Binder variants against a Corynebacterium DUF3107 protein

The target is a DUF3107 domain-containing protein from Corynebacterium.

Target sequence: MDIKFGFADTARELVIHAEGEREELTQTINNALADNSTLELKDTKGRSYIVRTERVVYVEIGTARAHTVGFAG

Starting minibinder sequence: SNLVFVMEIFFPPMRVRGRAEVWFVKYTRLYIGILRVGKRAVLVQSKSENEAKRMLRRHFLRYARAVERAYRLFGPPAYLLKQ

All structures and mutation effects here come from computation, not from experiment.

Do the binder mutations R40S and Q45Y disrupt association with the target? Yes, predicted association is severely disrupted, so the starting design remains the baseline. Both positions lie on the binder's fourth strand, which pairs with a target strand. Binder R40 forms a salt bridge with target E60, while binder Q45 hydrogen-bonds to the backbone of target T53, V56 and V57. Serine cannot keep the bridge and tyrosine may fit poorly, but the variant has no reliable bound structure to show which matters.

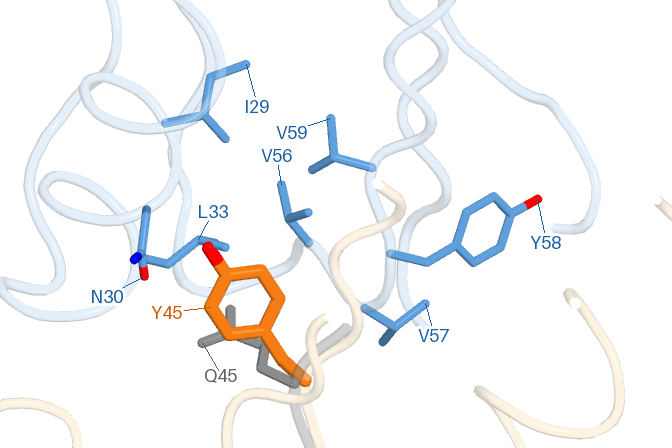
Q45Y is overlaid on the baseline pose near target L33, V56 and V57, with the old side chain gray, the new one orange and target residues blue. These views use one predicted model apiece and draw its polar contacts as dashes; the text counts only contacts that most of the models share.

What is the expected affinity change for the variant with R36Y and L43F? A large decrease. In the baseline, binder R36 on the third strand pairs with the opposite charge of target E23, and binder L43 on the fourth rests against target helix residues I29, N30 and L33. The variant cannot be placed with confidence. Losing the charge, crowding the helix with a ring, or both could be responsible.

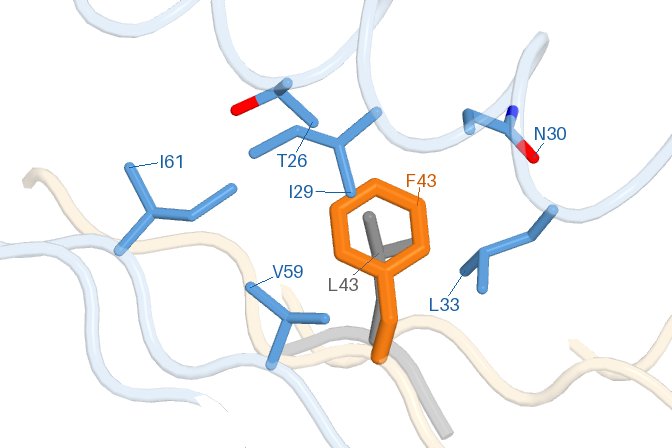
L43F is superimposed on the baseline pose among target T26, I29, N30 and L33.

Which tag fits the variant with A70L and F74M: better, worse or tie? Worse, by prediction. Both sites are in the binder's first helix, where A70 has no lasting target contact and F74 only grazes target H67. The variant's binding position is uncertain, and these sparse contacts do not explain the loss.

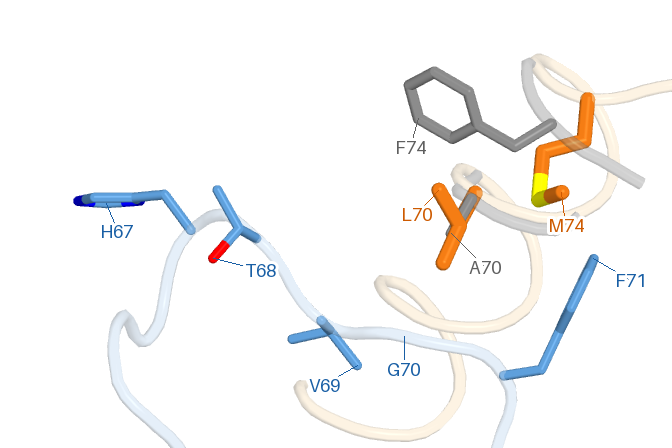
A70L and F74M are shown with target H67 through F71.

If the baseline acquires I32G and A70E, which direction would binding move? Sharply downward, the prediction says. Binder I32, on the third strand, covers target L33 and A34, whereas binder A70 has no regular partner. No dependable pose emerges. Glycine removes the side chain and tends to destabilize strands, which is a plausible cause, although the new charge at position 70 may contribute.

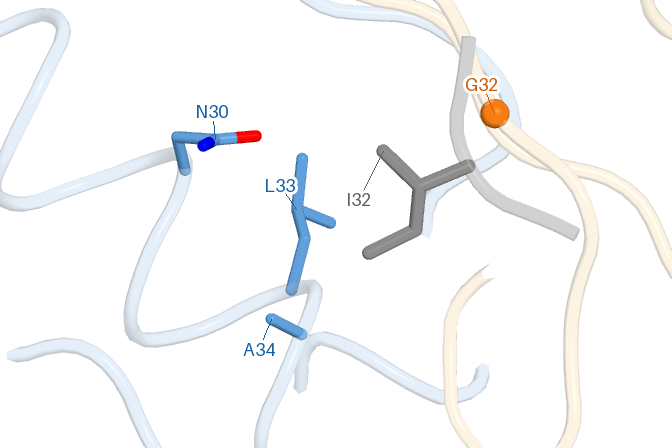
I32G appears beside target N30, L33 and A34.

Would T28K and G75P make the binder worse at binding the target or better? Much worse, as modelled. Both are binder loop positions: T28 leans on target N36, and G75 makes no sustained contact. Lysine brings length and charge, while proline restricts a backbone that glycine leaves flexible. Either might disturb its loop, but the resulting complex is too uncertain to tell.

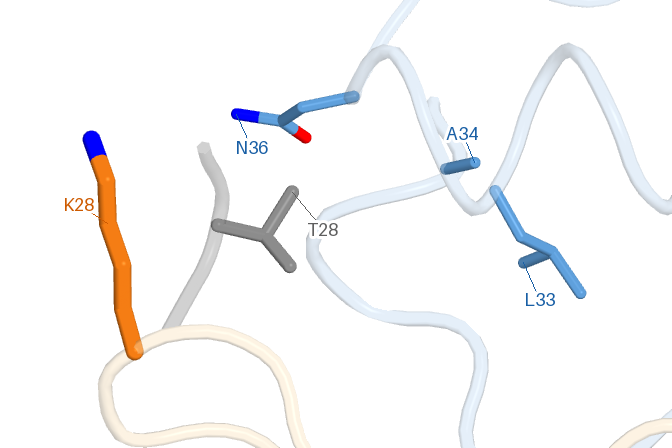
T28K is laid onto the baseline pose near target L33, A34 and N36.

Would you keep the variant with R40M and Q45T or drop it? Drop it; predicted binding suffers badly, and no trustworthy pose results. Methionine cannot reproduce the salt bridge from binder R40 to target E60. Threonine is polar, like binder Q45, but it is shorter and branches close to the main chain, so it may fail to reach the backbone of target T53.

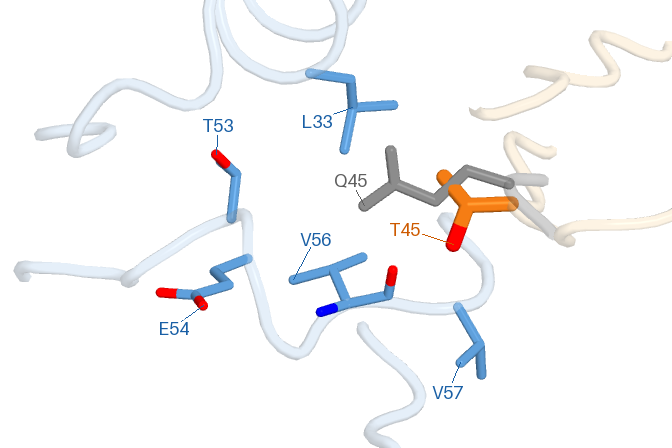
Q45T is set on the baseline pose beside target T53, V56 and V57.

Do L43R and A70V disrupt the binder's association with the target? Yes, computed association is greatly weakened, with no well-defined docking position. Binder L43 sits against a largely nonpolar patch that includes target I29 and L33, where arginine's charge would probably be costly to bury. Binder A70 lacks a steady contact, but this round cannot rule out an effect of valine there.

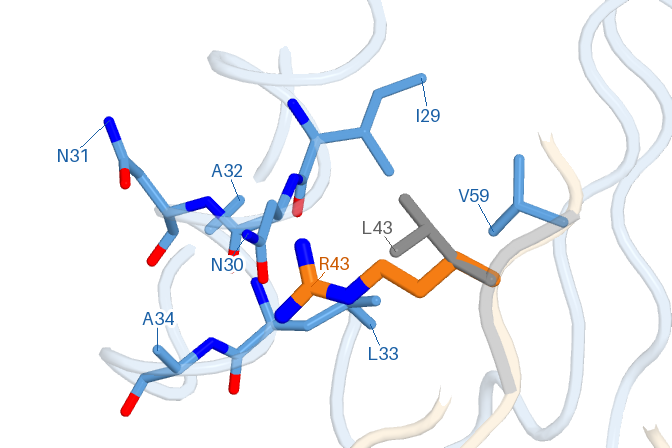
L43R is overlaid on the baseline pose among target I29, N30, L33 and V59.

What affinity change is expected from Y63L and A66V? A steep decrease. Neither of these residues in the binder's first helix touches the target consistently in the baseline, and the variant has no convincing bound arrangement. The contacts therefore offer no explanation, though altered packing within the binder is possible.

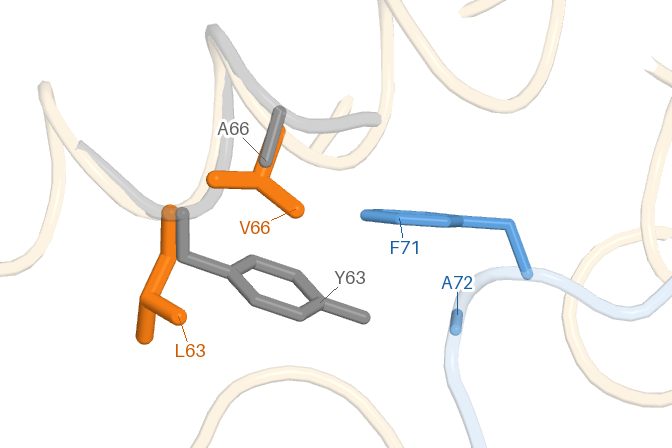
Y63L and A66V are mapped onto the baseline pose with target F71 and A72.

Is the variant with K39R and V42F better, worse or a tie? Far worse in predicted binding. Binder loop residue K39 only brushes target R22 and I61 through T63, while binder V42, on the pairing strand, lies against target E60. Arginine preserves the positive charge, so the bulky phenylalanine seems the likelier problem, but there is no reliable structure in which to check this.

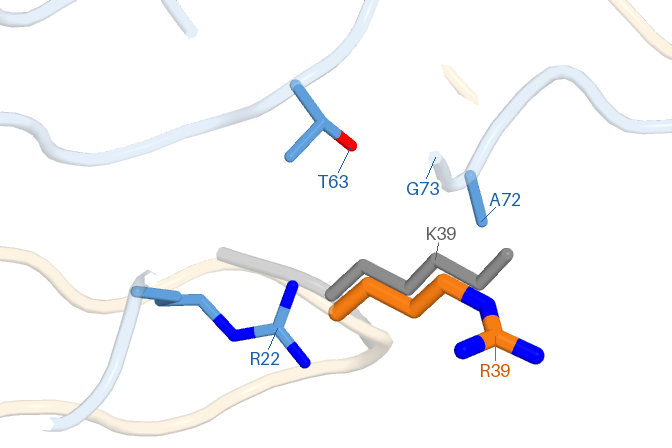
K39R is superimposed on the baseline pose with target R22, T63, A72 and G73.

Suppose the baseline acquires V42E and P77F: which way would binding move? A long way down, according to the model, which cannot settle on a pose. Binder V42 contacts target E60, so glutamate there could put two negative charges side by side. Binder P77 only skims target F71, but replacing proline could also reshape its loop.

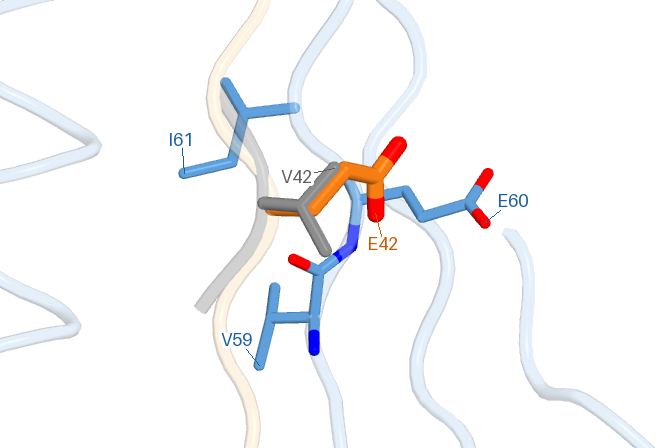
V42E is laid onto the baseline pose opposite target V59, E60 and I61.

Would I32Q and Q45K make the binder worse at binding or better? Much better, by prediction, and this variant becomes the baseline. Binder Q32 keeps isoleucine's contacts with target L33 and A34, and adds hydrogen bonds to the target N30 side chain and the backbone of N30 and A34. Binder K45 retains the bonds to the backbone of target T53 and V57 and loses the one to V56, but now lies along target L33 and bonds to N36.

Elsewhere, binder L43 gains contact with target I61, while binder W23 and T28 lose theirs with target N30 and N36, respectively. Both new side chains have a carbon stem and a polar tip, which appears to suit the end of the target helix, where nonpolar surface adjoins hydrogen-bonding groups. Neither mutation can be credited alone.

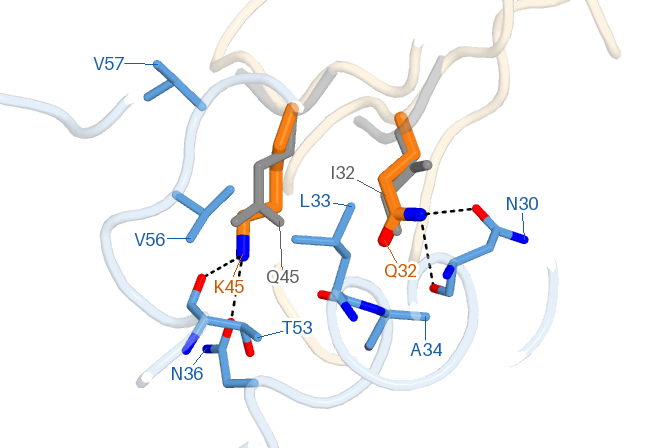
Q45K and I32Q are shown with target N30, L33, A34, N36 and T53.

Would you keep or drop a variant that adds Y27F and L43F? Drop it; modelled binding falls heavily and the pose becomes uncertain. Binder loop residue Y27 rests on target D35, and phenylalanine removes its hydroxyl. Binder L43 fits among target I29, N30, L33 and I61. Since L43F also appears in an earlier large loss, the space may not suit a rigid ring, though neither round tests it alone.

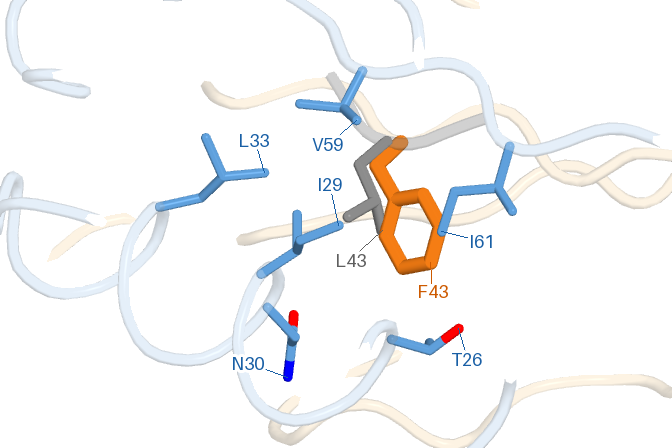
L43F appears among target I29, N30, L33, V59 and I61.

Do Q32L and K45V disrupt association? Yes, the predicted disruption is severe, leaving no credible bound structure. Neither replacement has a side chain that can hydrogen-bond, so the polar links from binder Q32 to target N30 and A34, and from binder K45 to target N36 and T53, cannot persist. Nonpolar contact alone seems insufficient for this pair of positions.

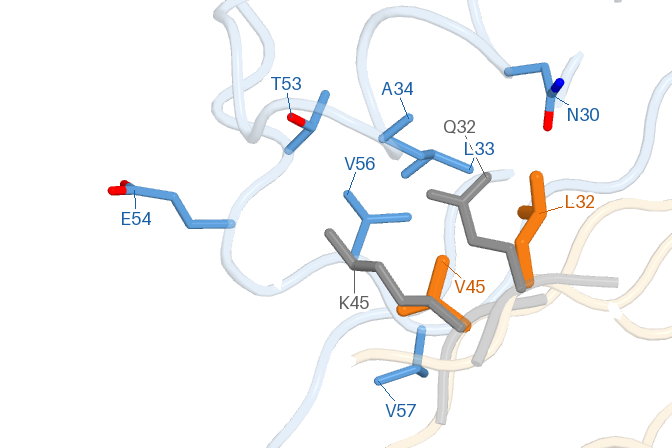
K45V and Q32L are overlaid on the baseline pose near target N30, L33, A34 and T53.

What is the expected affinity change with L43M and P77L? A decrease. Binder M43 keeps leucine's contacts, including the backbone bond to target V59, and also presses against target T26 and V59. Binder L77, however, loses the contact that proline makes with target F71 in this baseline. The pose shifts, and binder K45 gains a bond to the backbone of target L33. The shift or the lost loop contact may outweigh these additions.

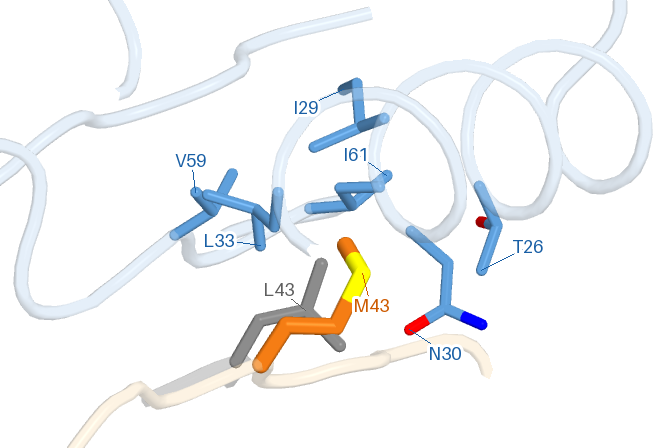
L43M is shown with target T26, I29, N30, L33, V59 and I61.

Which tag suits K45F with H59Y: better, worse or tie? Worse, by a wide computed margin, with no secure placement on the target. Phenylalanine cannot supply the side-chain hydrogen bonds of binder K45, consistent with a need for a long, flexible polar residue there. Binder H59, on the first helix, touches target Y58 and hydrogen-bonds to target E60, and the larger tyrosine may add to the problem.

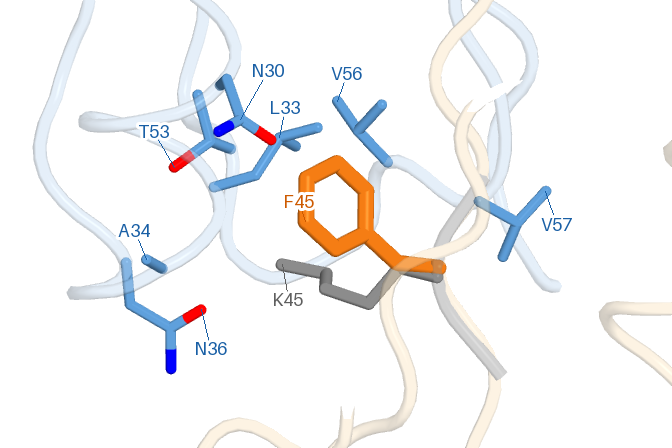
K45F is set on the baseline pose near target L33, N36, T53 and V57.

If the baseline acquires H59F and Y79K, which direction would binding move? Probably nowhere; the prediction stays about flat, and the baseline is unchanged. Binder F59 still lies against target Y58 and E60 but lacks histidine's hydrogen bond. In the binder's second helix, K79 gives up tyrosine's contacts with target G70, F71 and A72, including a bond to the F71 backbone. These interactions may contribute little, unless the two mutations offset each other.

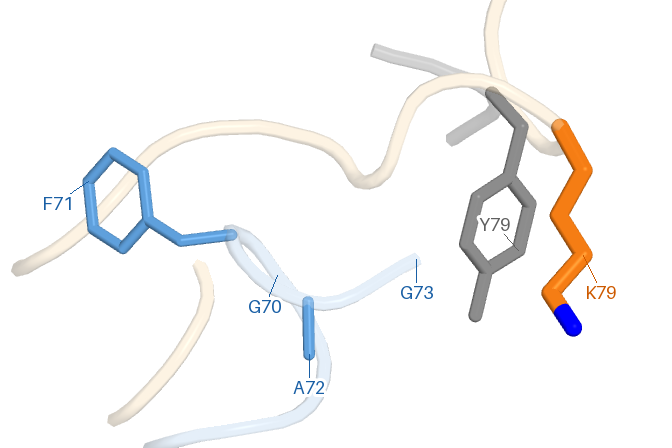
Y79K appears with target G70 through G73.

Would K39S and A41T make binding worse or better? Better, as predicted, and both enter the baseline. Binder K39 lies against target R22 and hydrogen-bonds to it through the binder backbone, whereas S39 makes only glancing contact with target R22 and I61 through T63. On the pairing strand, binder T41 keeps alanine's backbone bond to target I61. The contacts do not explain the gain, although threonine's greater preference for strands may help.

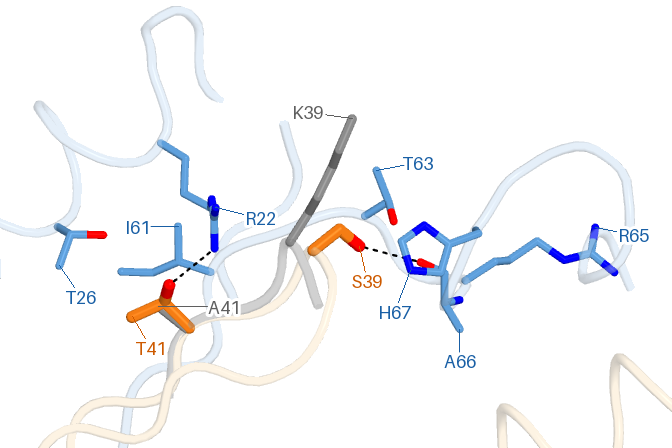
K39S and A41T are shown near target R22, T26, I61 and T63.

Would you keep the variant with R40L and T41M or drop it? Keep it; predicted binding improves, making this the baseline. Binder M41 preserves the backbone bond to target I61 and adds packing against target R22 and I61. Binder L40 has only light contacts, giving up arginine's salt bridge to target E60 and its bonds to the backbone of target T63 and A64. Meanwhile, binder L43 reaches target T26, and binder K45 bonds to the backbone of target L33. The added packing may outweigh the polar losses, though the mutations' separate effects are unknown.

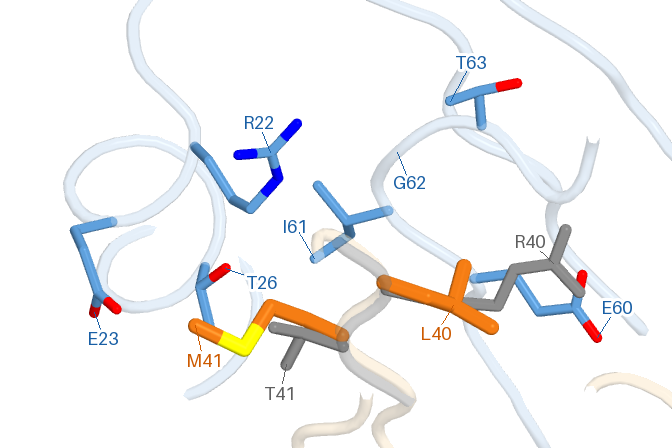
T41M and R40L appear with target R22, T26, E60 and I61.

Do L40Q and R62Y disrupt the binder's association with the target? Yes, modelled association is strongly disrupted, and the baseline stands. Binder Q40, like leucine, only grazes the target. Binder R62, on the first helix, forms a salt bridge with target E60 despite the nearby positive charge of target K4, whereas Y62 makes no lasting contact. Binder L43 also loses touch with target T26. Losing the bridge is a plausible cause, especially with arginine already gone from binder position 40, but L40Q may share responsibility.

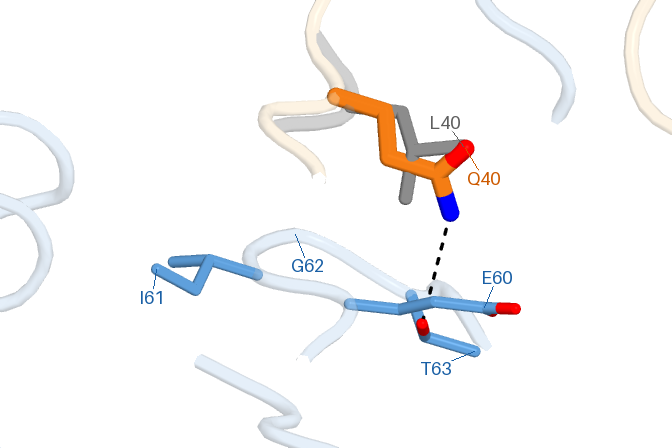
L40Q is shown beside target E60 through T63.

The best design in the series carries I32Q, K39S, R40L, A41M and Q45K relative to the start, and it is predicted to bind far better than the starting design.

Its sequence is: SNLVFVMEIFFPPMRVRGRAEVWFVKYTRLYQGILRVGSLMVLVKSKSENEAKRMLRRHFLRYARAVERAYRLFGPPAYLLKQ

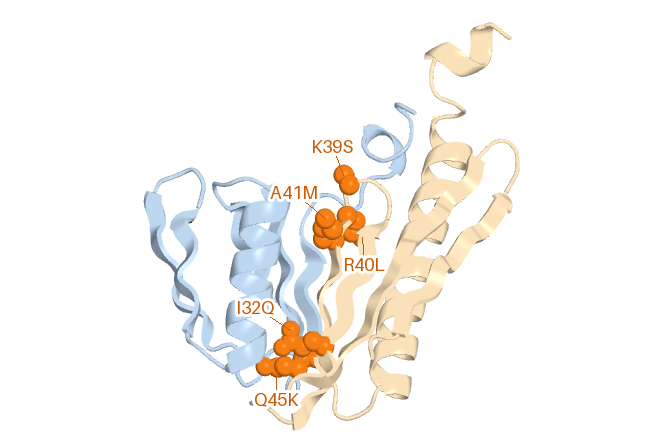
The whole final complex is shown with the target pale blue, the binder pale orange and the side chains that differ from the start as orange spheres.

For this target, the predictions favor a binder strand whose positions 41, 43 and 45 make backbone hydrogen bonds with target I61, V59 and V57 while their side chains reach the target helix. The preferred combination has a long nonpolar methionine at 41 against target R22 and I61, leucine at 43 against target T26, I29, N30 and L33, and lysine at 45 bonding to target N36 and nearby backbone. Glutamine at binder position 32 complements it by both packing and hydrogen-bonding around target N30, L33 and A34.

Around target E60, the predictions favor keeping binder V42 and R62, while binder position 40 can do without a charge and position 59 appears to accept histidine or phenylalanine. Contacts with target F71 are of less certain value, since binder Y79 is replaced in a variant with little predicted change.

The predictions argue against an aromatic or charged residue at binder position 43, a bulky or acidic one at 42, short branched or aromatic residues at 45, and glycine at 32, as well as making 32 and 45 both nonpolar. Because every round changes two residues, each of these preferences is an inference from paired mutations.